Engineer: The target is a bacterial isochorismatase family protein: MMAATKSDISVWFERGAALGATHMIVVCDTFDHEDYPVFVKPEQSSRDVAAEYDGKNMQRIMEVYDLRIDKAAQLAERRVFNY

The starting binder is an antibody Fv: VH: EVQLVESGGGLVQPGGSLRLSCAASGFTYDDFLINWVRQAPGKGLEWVGEIISINGDITTHYAESVKGRFTISRDDSKNSLYLQMNSLKTEDTAVYYCARQRLIKVFDTISATGLGPWGQGTTVTVSS VL: DIVMTQTPLSLSVTPGQPASISCKSSQSLVDSNGYTKLNWVLQKPGQSPQRLIYELDIHYSGVPDRFSGSGSGTDFTLKISRVEAEDVGVYYCMQNLDLITFGQGTKLEIK

A model of the two together, with the target as the first chain:
């Protein structure tokens, strides 16, 4: 099982932006080692939403993207934690 | 690596009963959603039912074709799930799979992702 | 129940050529949060089903980039840009908006 690719992250980024989310939390499900996006509403705290997943139900936080700022700059970084 | 393993298939006469098991090592009792899906010989995939656990509350749903005859349950002591099949008919002949859906929180709601990973399946034959 | 209809039911493709599979739902698969609950599943000969794509166009890990999902609320397409021998099998679309319903399957063969 492989981590999400930059291509995957790029597609998810655009989906979250289209949904009006402010952040995208990339979560790993350690059951099947799959990464997946969780989107944060403007009225939610990205740290609070991430805390609902981190270390719970076999899940772990891998990255956090801020969908309101430069996509290309975030994708260029090795690891991103923009709460 | 966690795997889903089905067992309990076999040959049974119409009107009989059979219990299938779905087991996973490392399976937790937190929130989960497991489905049973079957495939008759030479046919497509058919959803049979689901079991959902959210905050310890168990909910099940069934396809109309099996409602009242099949029951999905959990064995709390062994981290296994069961499909109890009663009043079996020849049209229940199939390979039976269990498959997981991930539960995620989308904004203020709990949602399920796509179906998988899948087990290897167990064969049920209902024949005179 | 949400009915899923696939076309074609069988498809023969020369290696290296594109393939396209259509799936239509009897009602919109867009949920209250804007997610399209449409999935694609592949069953290779003699194997259990394996997941390919969920929520319209999101790949599971290890799924090659030549696979792409697209569509609207009721009309969906799986495309394979260049078919390879390992792509042989039966492709199912599947909705998970209200319980689960599968399409009839599309058998992909190499000619």
């Amino acid at each position: 099982m492989m981590a999400a690719t930059k291509s995957d992250i790029s597609v998810w980024f655009e989906r979250g932006a289209a949904l009006g989310a402010t952040h995208m939390i990339v979560v790993c499900d350690t059951f099947d080692h799959e990464d997946y996006p969780v989107f944060v509403k403007p009225e939610q705290s990205s740290r609070d939403v991430a805390a609902e997943y981190d270390g719970k139900n076999m899940q772990r936080i891998m990255e956090v993207y801020d969908l309101r700022i430069d996509k290309a700059a975030q994708l260029a970084e090795r690891r991103v934690f923009n709460y | 690596e966690v795997q889903l393993v089905e067992s309990g298939g076999g040959l049974v006469q119409p009107g009989g009963s059979l219990r299938l098991s779905c087991a996973a090592s490392g399976f937790t009792y937190d929130d989960f959603l497991i489905n049973w899906v079957r495939q008759a010989p030479g046919k497509g995939l058919e959803w049979v039912g689901e079991i959902i656990s959210i905050n310890g509350d168990i909910t099940t749903h069934y396809a109309e074709s099996v409602k009242g005859r099949f029951t999905i349950s959990r064995d709390d002591s062994k981290n296994s799930l069961y499909l109890q099949m009663n009043s079996l008919k020849t049209e229940d002949t199939a390979v039976y799979y269990c498959a997981r859906q991930r539960l995620i929180k989308v904004f203020d709601t709990i949602s399920a992702t796509g179906l998988g990973p899948w087990g290897q399946g167990t064969t049920v034959t209902v024949s005179s | 129940d949400i009915v899923m209809t696939q076309t074609p039911l069988s498809l023969s493709v020369t290696p290296g050529q594109p393939a396209s599979i259509s799936c239509k739902s009897s009602q919109s698969l867009v949920d209250s949060n804007g997610y399209t609950k449409l999935n694609w599943v592949l069953q290779k000969p003699g194997q259990s089903p394996q997941r390919l794509i969920y929520e319209l166009d999101i790949h599971y890990s290890g799924v090659p980039d030549r696979f792409s999902g697209s569509g609207s609320g009721t009309d969906f397409t799986l495309k394979i840009s260049r078919v390879e021998a390992e792509d042989v099998g039966v492709y199912y679309c599947m909705q998970n908006l209200d319980l689960i319903t599968f399409g009839q399957g599309t058998k992909l063969e190499i000619k």

What does the site look like?

Analyst: On the target, an acidic stretch of Asp29, Asp32 and Glu34 runs alongside the aromatic Phe31 and Tyr36. The site also includes Phe39 to Lys41 and the helical residues Trp12, Arg15, Glu52 and Tyr53. All structures and binding outcomes here are computed predictions, with no measurement behind them. Numbering is sequential along each chain, not by an antibody scheme, and binder residues are marked VH or VL.

Engineer: What's the binding verdict on VL E55R, in CDR-L2?

Analyst: Strongly unfavorable: predicted binding is far weaker. VL Glu55 makes a backbone hydrogen bond with target Arg15. An arginine there may repel Arg15, but the variant cannot be placed reliably, so its contacts are unknown.

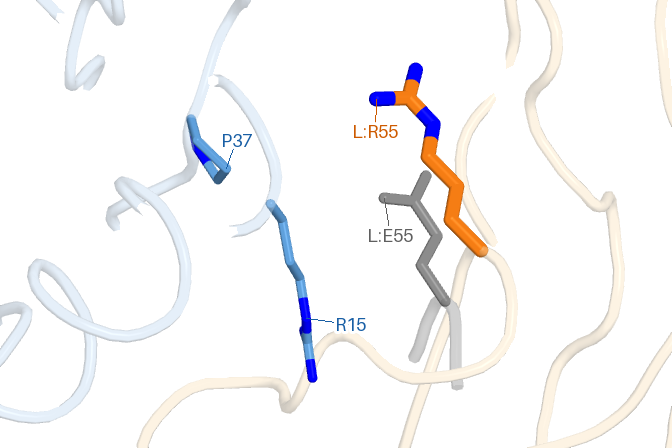
VL E55R near target Arg15 and Pro37, with the old side chain gray, the new one orange and target residues blue. In every panel, a dashed line is a polar contact in that particular model; the discussion ignores those that don't recur across predictions.

Engineer: Is the binder worse after VL I58L, in the same loop?

Analyst: No, it is predicted to bind better, and it becomes the incumbent, the design that further substitutions build on. Both side chains rest against target Trp12 and Arg15. Leucine branches farther from the backbone, which may fit this helix surface better.

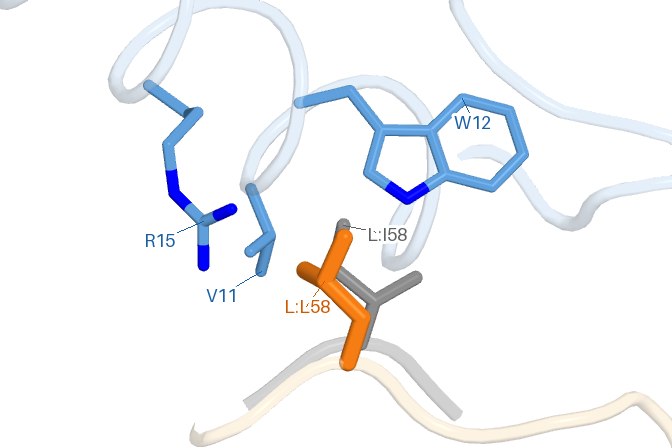
VL I58L beside target Val11, Trp12 and Arg15.

Engineer: Does the VH I104L/S111Y variant, altered in CDR-H3, still hold onto the target as well?

Analyst: Yes, about as well in the prediction, so the incumbent stays. VH Leu104 keeps the contact with target Tyr36, and VH position 111 has no steady partner either way. VH Phe107 trades target Phe39 for Glu43 and Gln44, while target Lys41 swaps its salt bridge with VH Asp108 for a hydrogen bond with VL Asn33. These shifts may cancel.

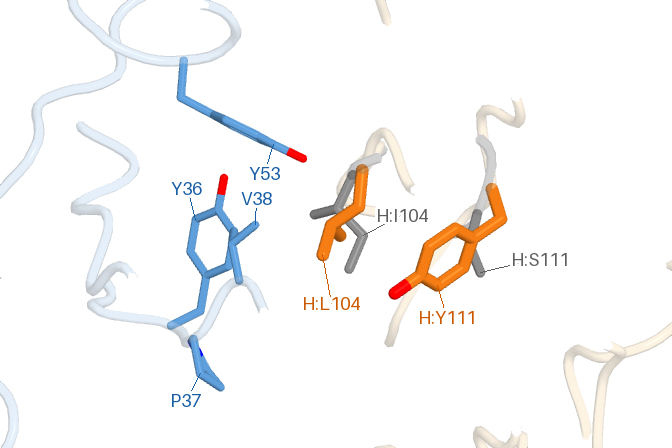
VH I104L/S111Y with target Tyr36, Pro37, Val38 and Tyr53.

Engineer: What's the verdict on VH R102W, also in CDR-H3?

Analyst: Unfavorable: weaker predicted binding. VH Arg102 lies against target Tyr36 and forms salt bridges with Asp29 and Asp32. Tryptophan reaches further, to target Val27, Val38 and Tyr53, and hydrogen-bonds to Asp29 and Gln59. That broader contact apparently cannot replace what arginine offers an acidic patch.

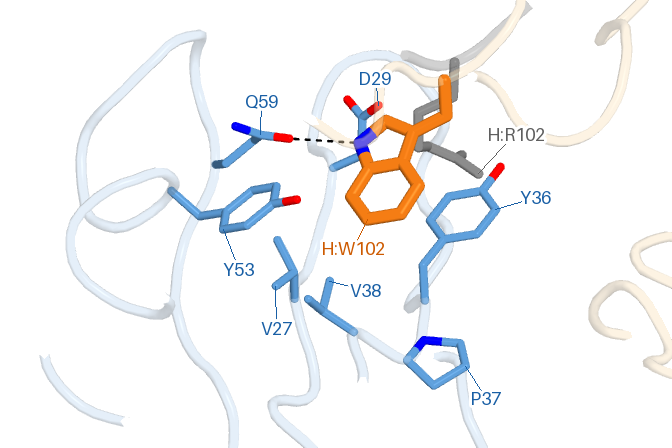
VH R102W among target Val27, Asp29, Tyr36, Val38, Tyr53 and Gln59.

Engineer: Is VH R102Y a worse binder than the incumbent?

Analyst: Yes, it is predicted to bind worse. Tyrosine contacts target Asp29, Glu34 and Tyr36 and hydrogen-bonds to Asp32, but the neutral ring forms no salt bridges, a likely cost. VH Val2 and VH Tyr29 also lose contacts with target Phe31.

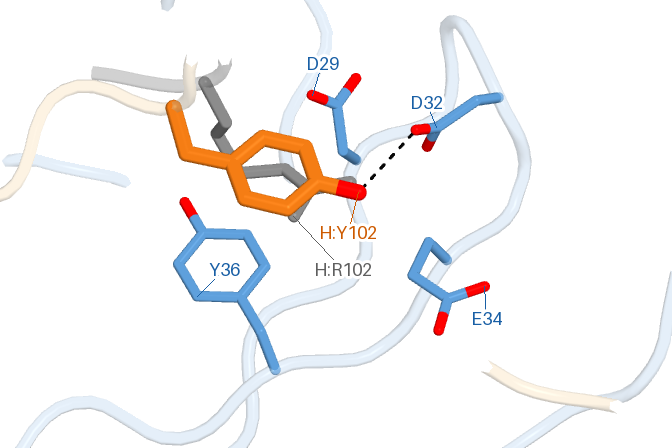
VH R102Y with target Asp29, Asp32, Glu34 and Tyr36.

Engineer: Does VH K105E/VL L58I hold on as well as the incumbent?

Analyst: No, its modelled hold is weaker. In CDR-H3, VH Lys105 forms a salt bridge with target Glu52. Glutamate keeps the backbone hydrogen bond to target Tyr53 but puts like charges together. VL L58I also undoes the earlier gain, so repulsion cannot take all the blame.

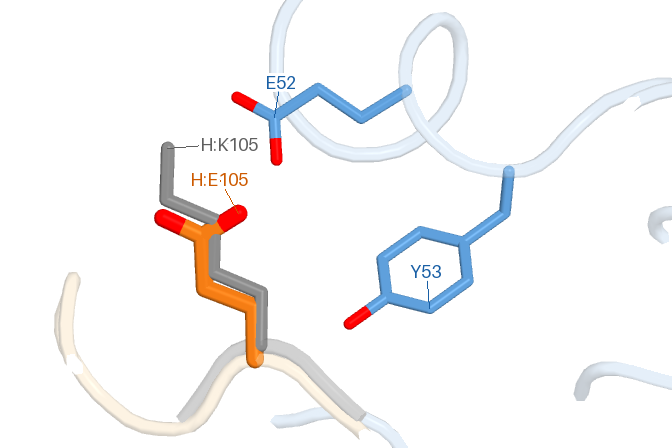
VH K105E beside target Glu52 and Tyr53.

Engineer: How does binding fare with VL D57L/L58I?

Analyst: Unfavorably: it is predicted to weaken. VL Asp57, in CDR-L2, loses its salt bridge with target Arg15, and the leucine only grazes Val11. VL Ile58 still meets target Trp12 and Arg15, but it is the less favored isomer and could account for the decline.

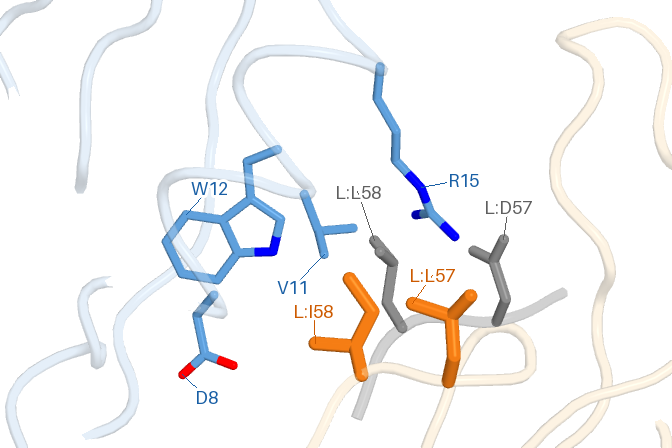
VL D57L/L58I with target Asp8, Val11, Trp12 and Arg15.

Engineer: Is the binder worse after VH D31N/VL D57L?

Analyst: No, predicted binding is about the same, and the incumbent stays. VH position 31, in CDR-H1, loses a faint contact with target Asn57. VL Leu57 gives up the Arg15 salt bridge and settles against target Val11. Elsewhere, VH Lys105 loses its bonds to target Glu52 and Tyr53, while VH Phe107 gains Leu19 and Ala21. New nonpolar contacts may offset the lost polar ones.

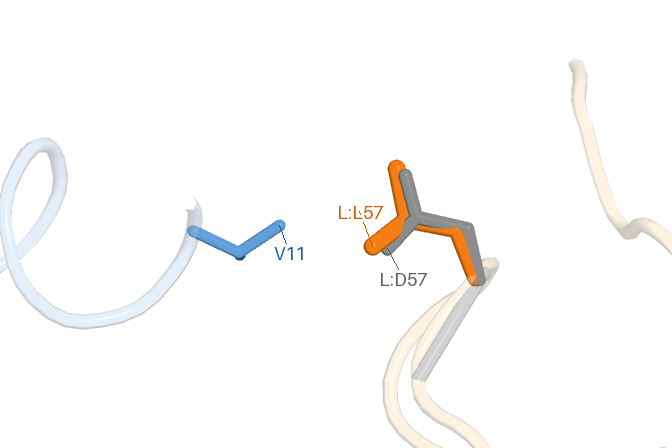
VL D57L near target Val11, with the old binder laid onto the new pose.

Engineer: Does the VH R102K variant keep its hold on the target?

Analyst: No, it is predicted to hold on far less well. Lysine retains the salt bridges to target Asp29 and Asp32 and the contact with Tyr36, though VH Tyr29 comes away from target Phe31. The contacts do not explain so large a drop. Arginine's flat guanidinium group may matter beyond its charge.

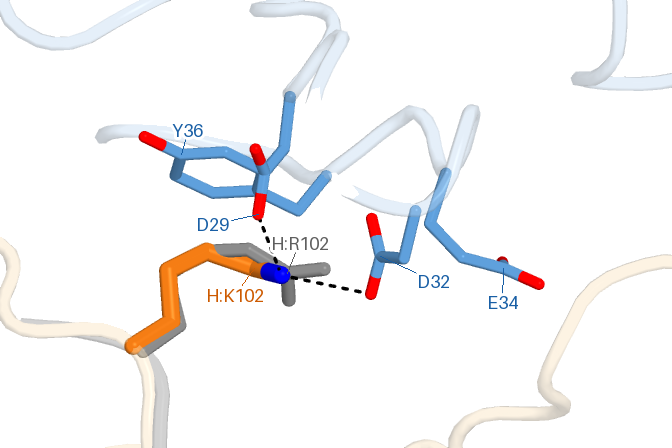
VH R102K with target Asp29, Asp32, Glu34 and Tyr36.

Engineer: What's the verdict on VH R100M, near the start of CDR-H3?

Analyst: Unfavorable: computed binding is weaker. Methionine preserves arginine's contact with target Phe31 but loses the salt bridge to Asp29. VH Tyr29 picks up a hydrogen bond to that aspartate, while VH Val2 loses its backbone bond to target Phe31. A purely nonpolar side chain seems to do only part of this position's job.

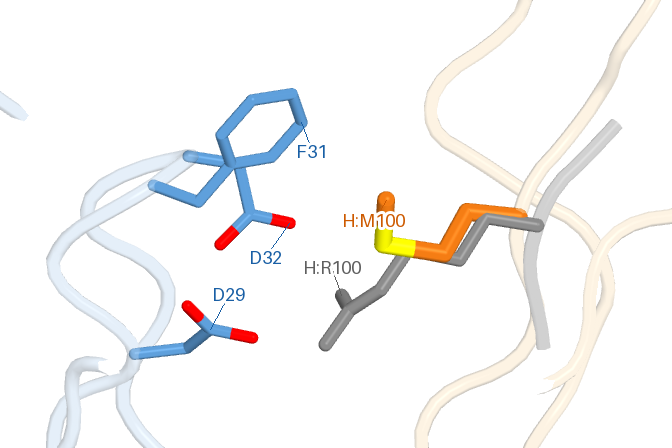
VH R100M beside target Asp29, Phe31 and Asp32.

Engineer: Is the binder worse after the framework substitution VL Y54L?

Analyst: Yes, it is expected to bind worse. VL Tyr54 brushes target Trp12, Tyr36 and Pro37, whereas leucine makes no lasting contact. VL Arg51 also stops resting against target Asp32. The ring may fill space that supports its neighbors.

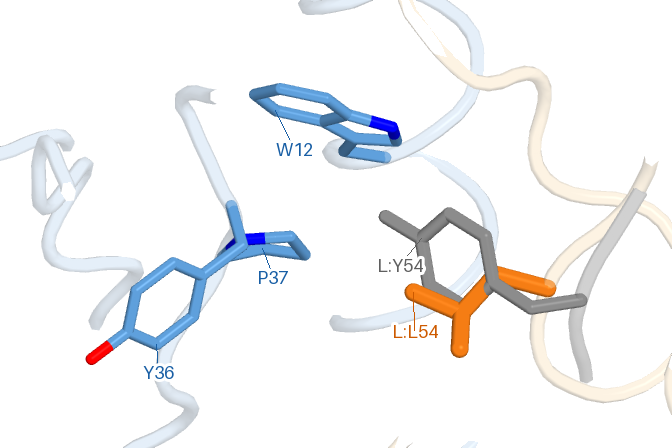
VL Y54L near target Trp12, Tyr36 and Pro37.

Engineer: Does VH D31N/VL L58I hold on as well as the incumbent?

Analyst: No, less well by prediction. VH Asn31 skims target Asn57 just as aspartate does. VL Ile58 keeps target Arg15 but loses Trp12, and VH Tyr29 loses target Phe31. The return to isoleucine is a plausible cause, though this step does not isolate it.

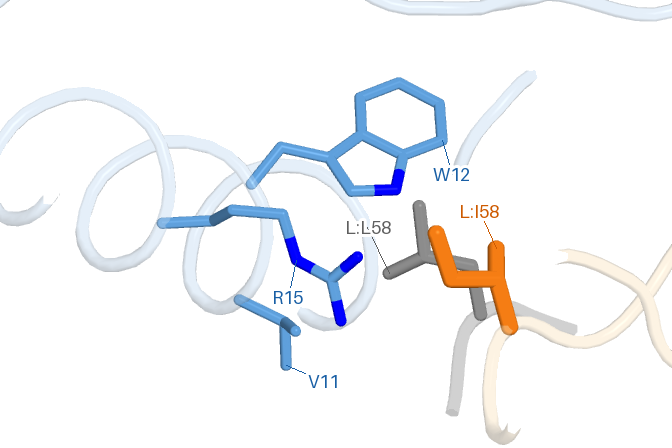
VL L58I with target Val11, Trp12 and Arg15.

Engineer: What's the binding verdict on VH A112P/VL L58I?

Analyst: Unfavorable: weaker modelled binding. Neither alanine nor proline at this CDR-H3 position steadily engages the target. VL Ile58 keeps target Trp12 and Arg15, and VH Ala24 gains Phe31, so the contacts show no clear cause. The result again fits a preference for VL Leu58.

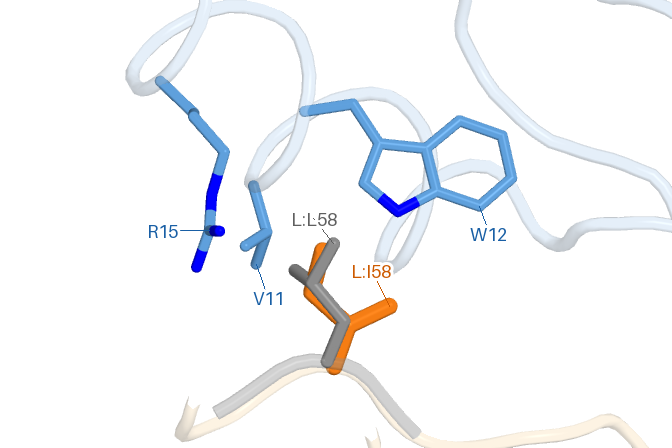
VL L58I beside target Val11, Trp12 and Arg15.

Engineer: Is VH F107Y/VL Y54R a worse binder than the incumbent?

Analyst: Yes, it is predicted to bind far worse. In CDR-H3, VH Phe107 lies against target Phe39, Val40 and Lys41 and makes a backbone hydrogen bond with Gln44, while VL Tyr54 skims target Trp12, Tyr36 and Pro37. The variant has no reliable placement, so its contacts are unknown. An added hydroxyl or charge may suit these largely nonpolar surfaces poorly, but neither substitution can be singled out.

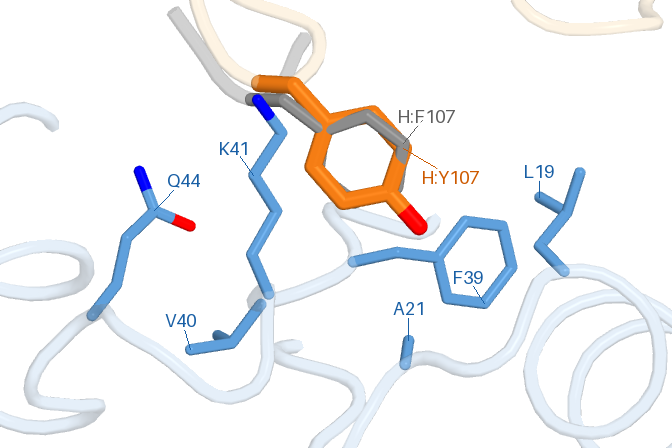
VH F107Y near target Leu19, Ala21, Phe39, Val40, Lys41 and Gln44.

Engineer: Does the VH R100Y/VL K37F variant still hold onto the target as well?

Analyst: Yes, and it is predicted to hold on even better, so both substitutions join VL I58L in the new incumbent. VH Tyr100 lies against target Phe31 and replaces the Asp29 salt bridge with a hydrogen bond, a polar link methionine lacks. VH Tyr29 gains hydrogen bonds to target Asp29 and the Phe31 backbone. VL position 37, in CDR-L1, has no steady target contact before or after, but it could act indirectly, so the credit belongs to the pair.

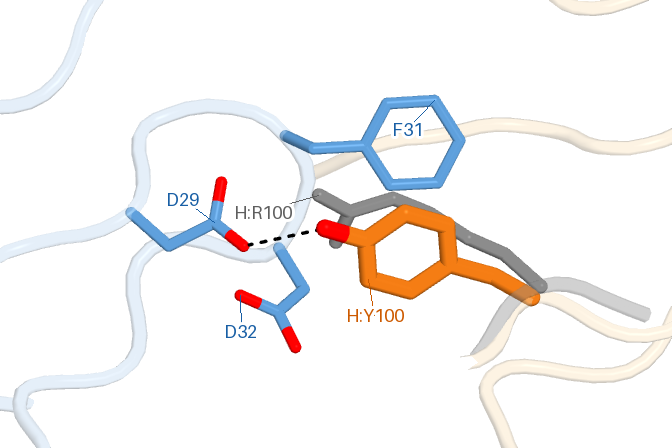
VH R100Y beside target Asp29, Phe31 and Asp32.

Engineer: What's the verdict on VH I104L in this incumbent?

Analyst: Strongly unfavorable: far weaker predicted binding. VH Ile104 rests on target Tyr36, but leucine now leaves that ring and only grazes Val38 and Tyr53. VH Tyr29 also loses both its new hydrogen bonds. Leucine keeps Tyr36 when paired with VH S111Y in the earlier incumbent, so its effect seems to depend on the surrounding sequence.

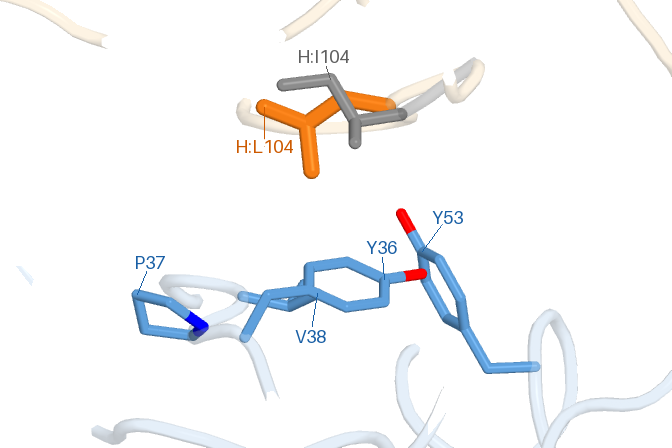
VH I104L with target Tyr36, Pro37, Val38 and Tyr53.

Engineer: Which design comes out best?

Analyst: The one carrying VH R100Y/VL K37F/VL I58L. It is predicted to bind far better than the starting design, with moderate confidence in the modelled interface. Its sequence is: VH: EVQLVESGGGLVQPGGSLRLSCAASGFTYDDFLINWVRQAPGKGLEWVGEIISINGDITTHYAESVKGRFTISRDDSKNSLYLQMNSLKTEDTAVYYCAYQRLIKVFDTISATGLGPWGQGTTVTVSS VL: DIVMTQTPLSLSVTPGQPASISCKSSQSLVDSNGYTFLNWVLQKPGQSPQRLIYELDLHYSGVPDRFSGSGSGTDFTLKISRVEAEDVGVYYCMQNLDLITFGQGTKLEIK

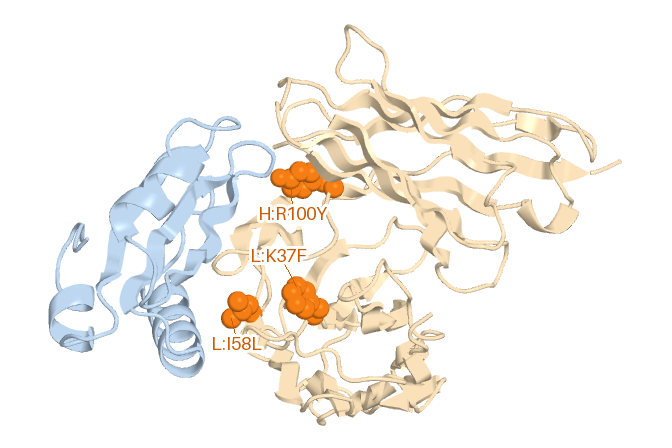
The final complex, with the target pale blue, the binder pale orange and the side chains that differ from the start as orange spheres.

Engineer: What does this target want from a binder?

Analyst: At the acidic stretch, the predictions favor VH Arg102 bridging target Asp29 and Asp32, and a residue at VH position 100 that both covers target Phe31 and bonds to Asp29. Tyrosine does best there, in company with VL Phe37. Shape seems to count too, with VH Ile104 on target Tyr36, VL Leu58 on target Trp12 and Arg15, and the ring of VL Tyr54 nearby. The best design also keeps VH Lys105 facing target Glu52 and VH Phe107 against target Phe39 to Lys41, though no step isolates either.

The predictions disfavor like charges beside target Arg15 or Glu52, and tryptophan, tyrosine or even lysine in place of VH Arg102. They also caution against treating leucine and isoleucine as interchangeable, since this surface favors one at VL position 58 and the other at VH position 104.